Scientist: The target is large ribosomal subunit protein uL23m from Oomycota, possibly just one domain of it: MVWNRLKFPNMAITFMGKNARTRLRDNQYVFRVEPNYTKHEIKEYLTKVYNLPVVKVNTMNYEGKFKRAFRGKYVYKEKDFKKAIVTVKE

The starting nanobody, numbered sequentially along the chain, is: QVKLEESGGGLVQAGGSLRLSCAASGRTDSLFAMGWFRQTPGKERELVAAIILVFGVTHYADSVKGRFTISRDNAKSTVYLQMNSLKPEDTAVYYCAAIDRSLRIDYWGPGTQVTVSS

Backbone model:
């Protein structure tokens, strides 16, 4: 349903809203993306696909956490991700 | 997980107004954006208006800019499309749609007919 007039590479991006662990201004929001995307690609994607008035993007890489399943019998690693703090026009 | 229901469609004379409503139910806190598409027979479905819920950012097709206004209630569970100065060319089935926070298209309403007579 997004603005599909422009087709972009499939960026795996998730809107996280306001992350309580990070003090954010009212015009800042958190997204998660694949680690291989640059802040410039994230800005272009959000601007072109969603028409968000992005001023800047700051990024941080995080390692995925190890998790237990089936009463601790199996251990798996969640995927790494990049956290993007997106600043938009007020 | 999310259900969309449109209302407010119908028959109106050219120059008139209608207000469409789209009520979202279920896990509505997981939504990123909501919007309206329309489709006429023999044509592709086109975006009419959209709102990015948290940001309040709106987008309009050029053909409706200045005549249509998308808005939402304070709880973000209902969006509205105020359609003014209607033209026969606005006749279509209007669909409500929503995107979840993974930014993939997941939800569509059944559609509501809008007919503008001359």
């Amino acid at each position: 349903m997004v603005w599909n007039r422009l087709k972009f590479p499939n960026m795996a991006i998730t809107f996280m809203g306001k992350n309580a662990r990070t003090r954010l201004r009212d015009n800042q929001y958190v997204f998660r993306v694949e680690p291989n995307y640059t802040k410039h690609e994230i800005k272009e994607y959000l601007t072109k696909v969603y028409n968000l008035p992005v001023v800047k993007v700051n990024t941080m890489n995080y390692e995925g956490k190890f998790k237990r399943a089936f009463r601790g019998k199996y251990v798996y690693k969640e995927k790494d991700f990049k956290k993007a703090i997106v600043t938009v026009k007020e | 997980q999310v259900k969309l229901e449109e209302s407010g469609g119908g028959l109106v004379q050219a120059g008139g107004s209608l207000r469409l409503s789209c009520a979202a139910s279920g896990r509505t806190d997981s939504l990123f954006a909501m919007g309206w598409f329309r489709q006429t027979p023999g044509k592709e479905r086109e975006l009419v208006a959209a709102i990015i819920l948290v940001f309040g950012v709106t987008h309009y097709a050029d053909s409706v800019k200045g005549r249509f206004t998308i808005s939402r209630d304070n709880a973000k569970s209902t969006v509205y499309l105020q359609m003014n100065s209607l033209k026969p060319e606005d006749t279509a089935v209007y669909y409500c749609a929503a995107i979840d926070r993974s930014l993939r298209i997941d939800y569509w309403g059944p559609g509501t007919q809008v007919t503008v007579s001359s």

Colleague: Every structure and outcome here is computed rather than measured, with each effect judged by comparing predicted interfaces.

Scientist: What does changing binder Phe32 to Trp do?

Colleague: Phe32, in CDR1, rests against target Phe15, Phe31 and Tyr50. The change is predicted to impair binding severely. The variant has no reliable placement on the target, perhaps because the double ring is too large for this aromatic cluster.

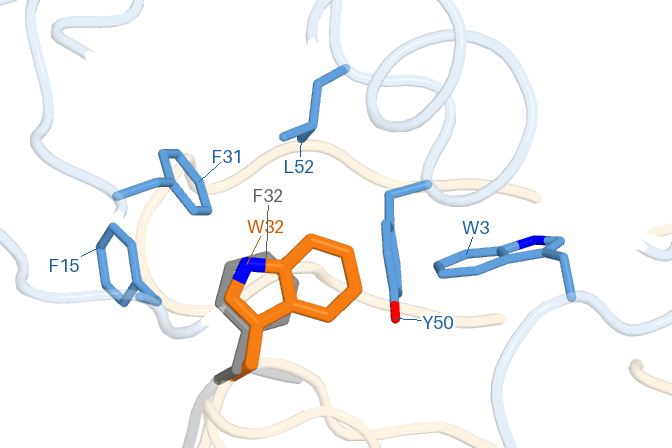
Binder Phe32 to Trp, overlaid on the parent pose, with the old side chain gray, the new one orange, and target residues including Phe15, Phe31 and Tyr50 blue. Only one of the repeated predictions is pictured each time, with dashes for its possible hydrogen bonds; some don't hold up in repeat predictions, and the text doesn't count them.

Scientist: And binder Phe55 to Trp, in CDR2?

Colleague: Phe55 sits in a hydrophobic patch made by target Phe15, Tyr29, Phe31, Leu52 and Val88. Here too, predicted binding is greatly impaired. No dependable complex emerges, which suggests that the patch has little room for a bigger ring.

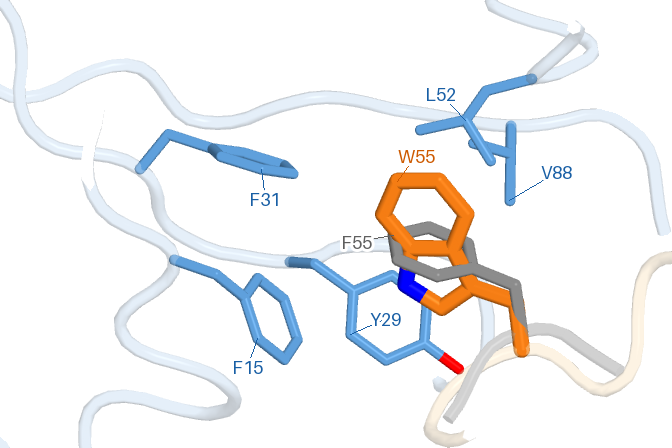
Binder Phe55 to Trp, overlaid on the parent pose near target Phe15, Tyr29 and Phe31.

Scientist: What about binder Arg101 to Tyr, in CDR3?

Colleague: Arg101 lies against target Phe15, and their backbones share a hydrogen bond. It also bonds to the backbone of target Met16. Tyr is predicted to impair binding sharply. Its pose is uncertain, but a rigid ring may fit poorly beside this target strand.

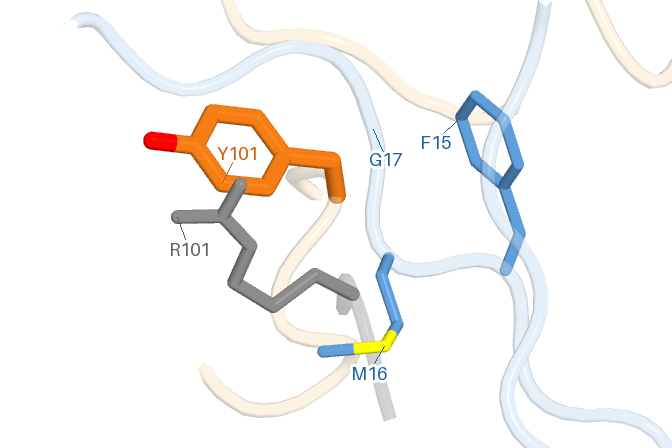
Binder Arg101 to Tyr beside target Phe15, Met16 and Gly17.

Scientist: How does binder Val57 to Asp fare?

Colleague: Val57, in CDR2, touches target Leu52. Modelled binding is heavily impaired, and the nanobody finds no convincing position. A likely cost is stripping water from a charged group next to a leucine that offers nothing in return.

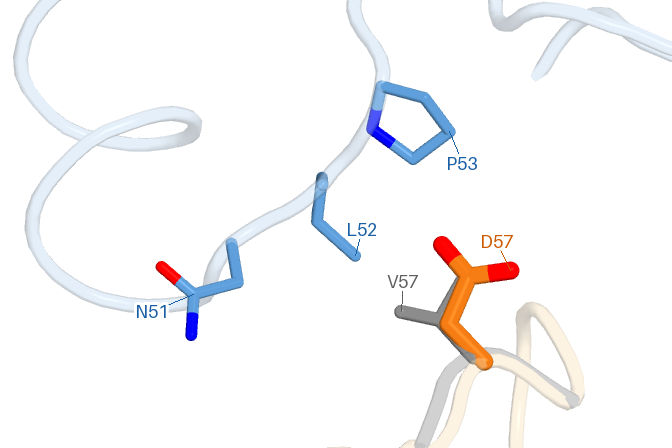
Binder Val57 to Asp, overlaid on the parent pose near target Asn51, Leu52 and Pro53.

Scientist: Suppose we change binder Phe32 to Tyr.

Colleague: That adds a hydroxyl to the ring contacting target Phe15, Phe31 and Tyr50. It is predicted to impair binding greatly, leaving no trustworthy pose. Taken with Trp, this suggests a snug site that accepts neither extra bulk nor a polar tip.

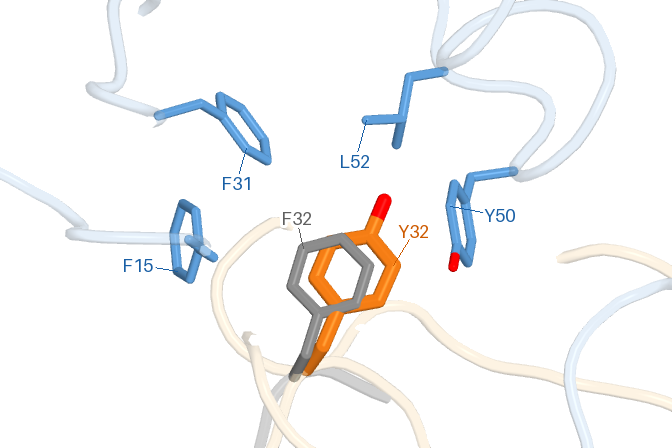
Binder Phe32 to Tyr, overlaid on the parent pose near target Phe15, Phe31 and Tyr50.

Scientist: What happens with binder Phe55 to Leu?

Colleague: This removes the ring from the patch around target Phe15, Tyr29 and Phe31. The prediction is for severely impaired binding, with the complex unresolved. Leu is still hydrophobic, so the patch probably also needs the reach and flat face of Phe.

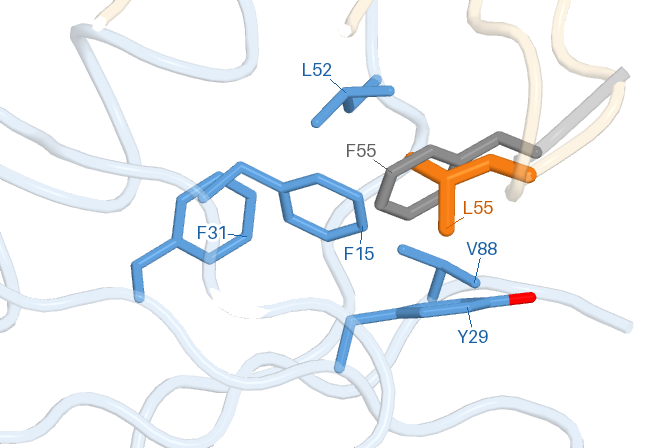
Binder Phe55 to Leu among target Phe15, Tyr29, Phe31, Leu52 and Val88.

Scientist: And binder Phe55 to Asp?

Colleague: The ring that meets those target aromatics, along with Leu52 and Val88, becomes a short acid. Expected binding is drastically impaired. There is no reliable pose to inspect, but Asp would both leave space unfilled and bring charge into an oily patch.

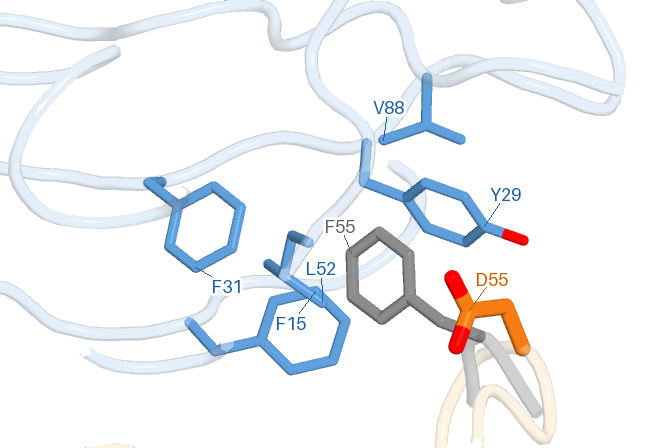
Binder Phe55 to Asp, overlaid on the parent pose near target Phe31, Leu52 and Val88.

Scientist: What of binder Phe55 to Val?

Colleague: A small, branched side chain replaces the ring in that same patch. This is also predicted to impair binding severely, with no clear placement. Val is presumably too short to span the target residues that Phe reaches.

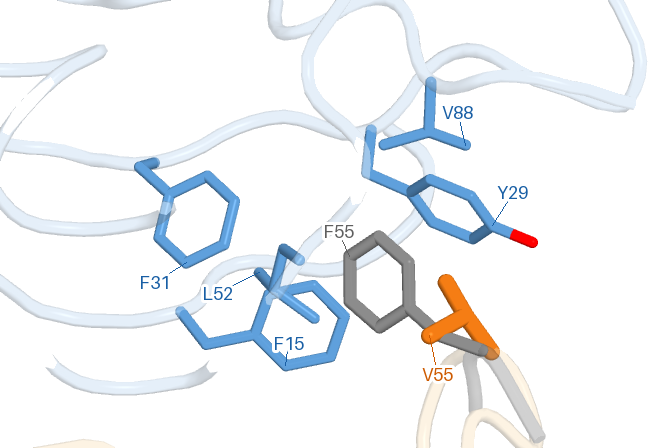
Binder Phe55 to Val, overlaid on the parent pose near target Phe15, Tyr29 and Leu52.

Scientist: What does binder Ala98 to Gln do?

Colleague: Ala98, in CDR3, has no consistent contact with the target. The change greatly impairs predicted binding, and the pose becomes uncertain. Contacts do not explain this, though a longer side chain might disturb the base of the loop.

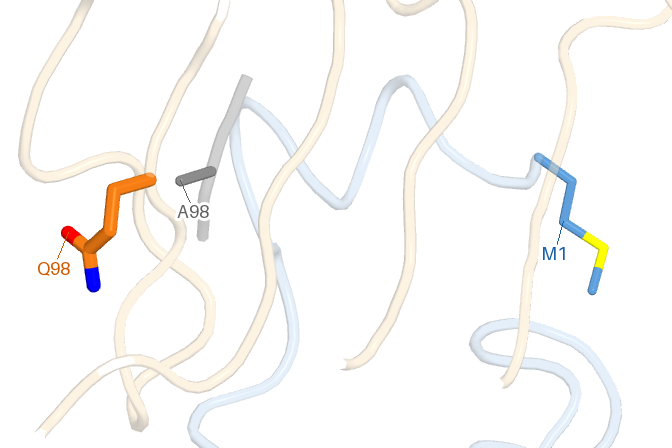
Binder Ala98 to Gln, shown with target Met1.

Scientist: How about binder Leu103 to Glu?

Colleague: Leu103, in CDR3, nestles against target Ile13 and Tyr50, and its backbone hydrogen-bonds to that tyrosine. Glu is predicted to impair binding sharply. No credible arrangement appears, plausibly because a carboxylate is poorly suited to these largely nonpolar neighbours.

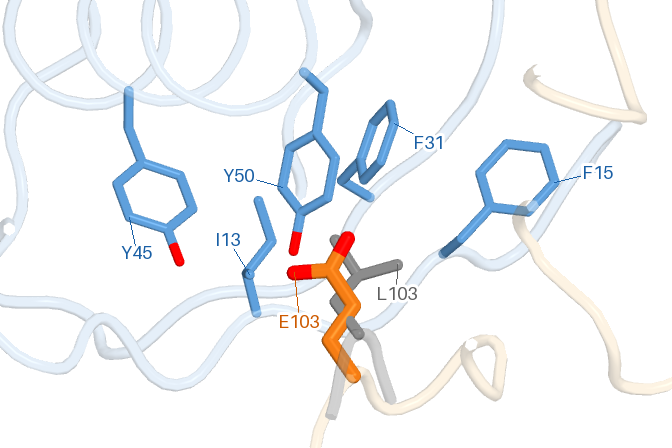
Binder Leu103 to Glu, overlaid on the parent pose near target Ile13, Phe31 and Tyr50.

Scientist: And binder Arg101 to Asn?

Colleague: In the parent sequence, still the starting one, Arg101 engages target Phe15 and the Met16 backbone. Asn is predicted to improve binding and is carried forward. It keeps the backbone bond and packing with Phe15 but loses the Met16 bond. That bond seems dispensable, and a shorter side chain may cost less to hold in place.

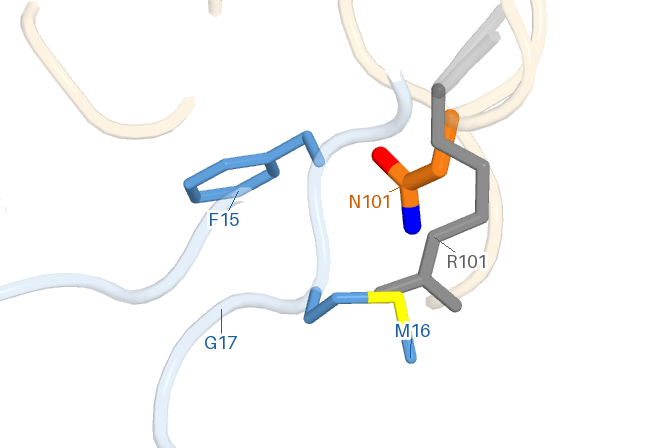
Binder Arg101 to Asn beside target Phe15, Met16 and Gly17.

Scientist: With Asn101 in place, what does binder Ile52 to Tyr do?

Colleague: Ile52, in CDR2, leans on target Tyr50. The change impairs predicted binding, so Ile stays. The new tyrosine touches target Tyr50 and Leu52 and hydrogen-bonds to the Tyr50 backbone. Binder Val57 shifts from target Leu52 to Pro53, while binder Phe37 and Ile99 pick up target Val2 and Tyr50, respectively. The larger ring may nudge the interface into a poorer fit despite the added contacts.

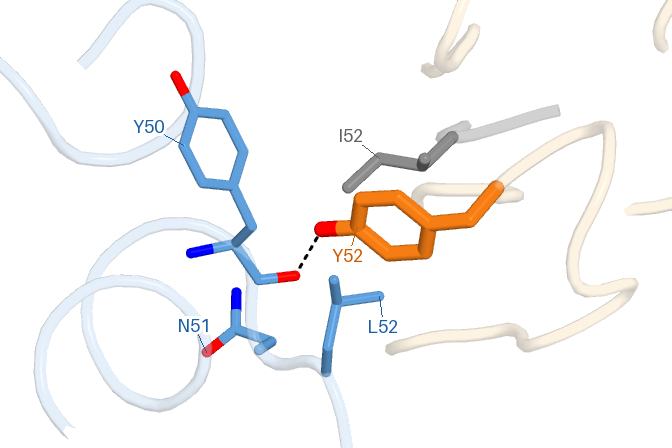
Binder Ile52 to Tyr beside target Tyr50, Asn51 and Leu52.

Scientist: What about binder Met34 to Phe?

Colleague: Met34, in CDR1, only grazes target Trp3. Predicted binding is essentially unchanged, and the parent sequence keeps Met. Phe is just as marginal a neighbour of Trp3, so this position probably contributes little directly.

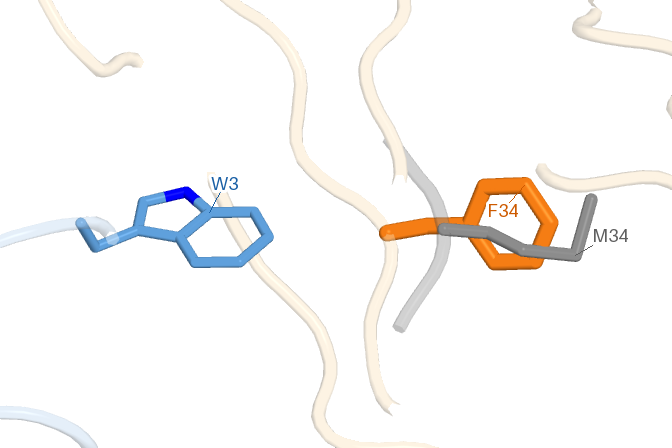
Binder Met34 to Phe near target Trp3.

Scientist: How does binder Phe32 to Ile turn out?

Colleague: In the current parent sequence, Phe32 contacts target Leu6 and Phe15. Ile is predicted to impair binding severely, and its placement is unreliable. Considering Trp and Tyr as well, the site appears to prefer the particular shape of a plain phenyl ring.

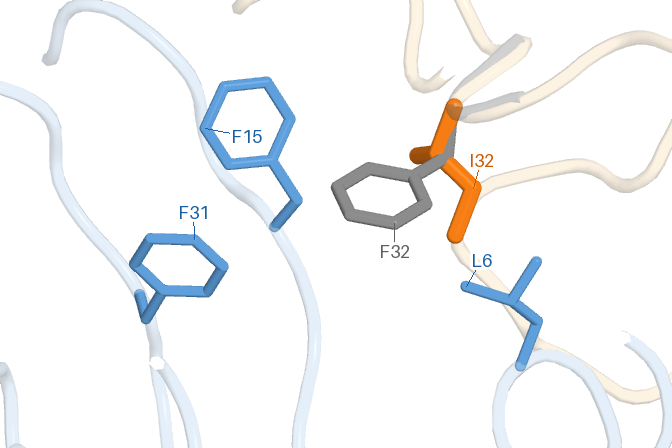
Binder Phe32 to Ile, overlaid on the parent pose near target Leu6, Phe15 and Phe31.

Scientist: Suppose we change binder Asn101 to Lys.

Colleague: Asn101 sits against target Phe15, bonded backbone to backbone. Lys impairs modelled binding, so Asn remains. Both Phe15 interactions survive. Binder Phe37 and Asp106 gain contacts with target Met1, and the backbone of binder Leu103 bonds to target Arg5, but binder Ile52 loses target Tyr50. That loss may matter, and since Asn outperforms Arg, Tyr and Lys, a compact side chain seems preferable here.

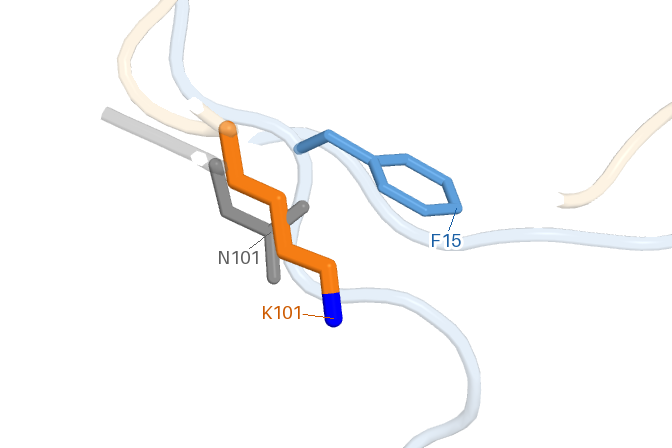
Binder Asn101 to Lys beside target Phe15.

Scientist: What happens with binder Leu103 to Met?

Colleague: Leu103 now touches target Pro9 and Tyr50. Met is predicted to improve binding and joins Asn101 in the parent sequence. It reaches target Ile13, Phe31 and Tyr50, and its backbone bonds to target Arg5, although binder Phe37 loses contact with target Trp3. An unbranched, flexible chain probably settles into this hydrophobic surface better than Leu, without the charge of Glu.

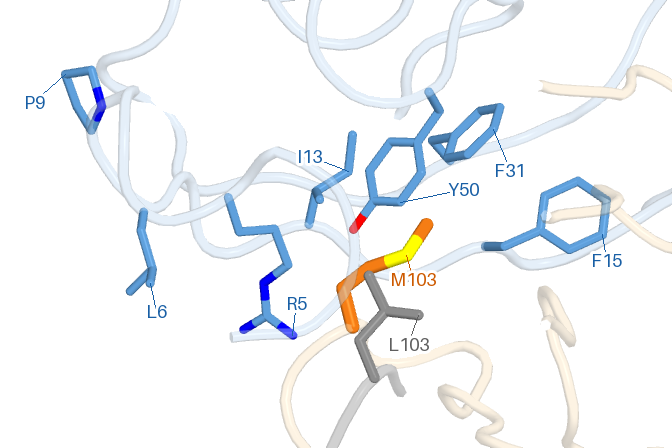
Binder Leu103 to Met among target Arg5, Pro9, Ile13, Phe31 and Tyr50.

Scientist: And binder Ile99 to Met?

Colleague: Ile99, in CDR3, lies against target Trp3 and Arg5. Predicted binding improves, and the change is kept. Met holds both contacts and adds target Tyr50. Binder Phe37 regains target Trp3, and binder Ala50 and Ile52 meet target Met1. The longer reach may help link the target's N-terminal segment with the Tyr50 patch.

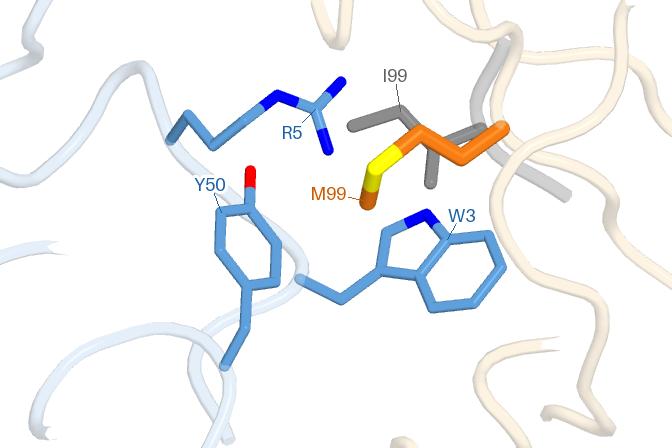
Binder Ile99 to Met among target Trp3, Arg5 and Tyr50.

Scientist: What does binder Ser102 to Phe do?

Colleague: Ser102, in CDR3, just brushes target Ile13 and Thr14. Phe is predicted to impair binding greatly, so Ser stays. The ring packs against Thr14, but binder Ala50 and Ile52 lose target Met1, and binder Phe55 loses target Phe31. Bulk here may lever CDR2 away from its contacts.

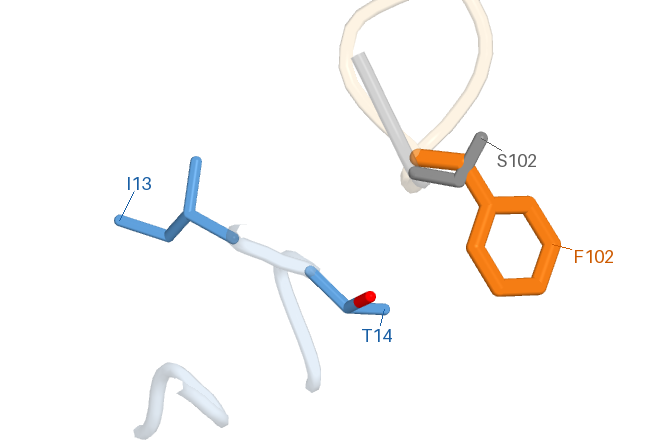
Binder Ser102 to Phe beside target Ile13 and Thr14.

Scientist: Which design comes out best overall?

Colleague: The one combining binder Arg101 to Asn, Leu103 to Met and Ile99 to Met, all in CDR3. Together they are predicted to improve binding greatly over the start, with a confidently modelled interface.

Its sequence is: QVKLEESGGGLVQAGGSLRLSCAASGRTDSLFAMGWFRQTPGKERELVAAIILVFGVTHYADSVKGRFTISRDNAKSTVYLQMNSLKPEDTAVYYCAAMDNSMRIDYWGPGTQVTVSS

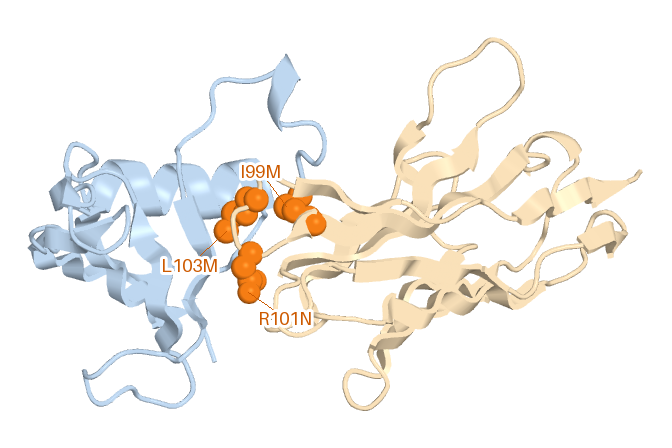
The whole final complex, with the target pale blue, the binder pale orange, and binder Met99, Asn101 and Met103 as orange spheres.

Scientist: So what does this target want from a binder?

Colleague: The predictions favor closely fitted hydrophobic side chains on the surface around target Phe15, Phe31, Tyr50 and Leu52. That means Phe at binder positions 32 and 55, supported by Ile52 and Val57. They favor flexible Met at binder positions 99 and 103, both reaching target Tyr50, and compact Asn at 101, where the backbone pairs with target Phe15.

Around that core, the final model has binder Phe37, Leu47, Ala50 and Met99 against target Trp3, while binder Glu44 and Asp106 form salt bridges with target Lys7 and Arg5, respectively. No variant tests those bridges.

The predictions argue against replacing either key phenylalanine, even with a similar residue, against acids at binder positions 55, 57 and 103, and against extra bulk at 52, 98 and 102 or a long or aromatic side chain at 101.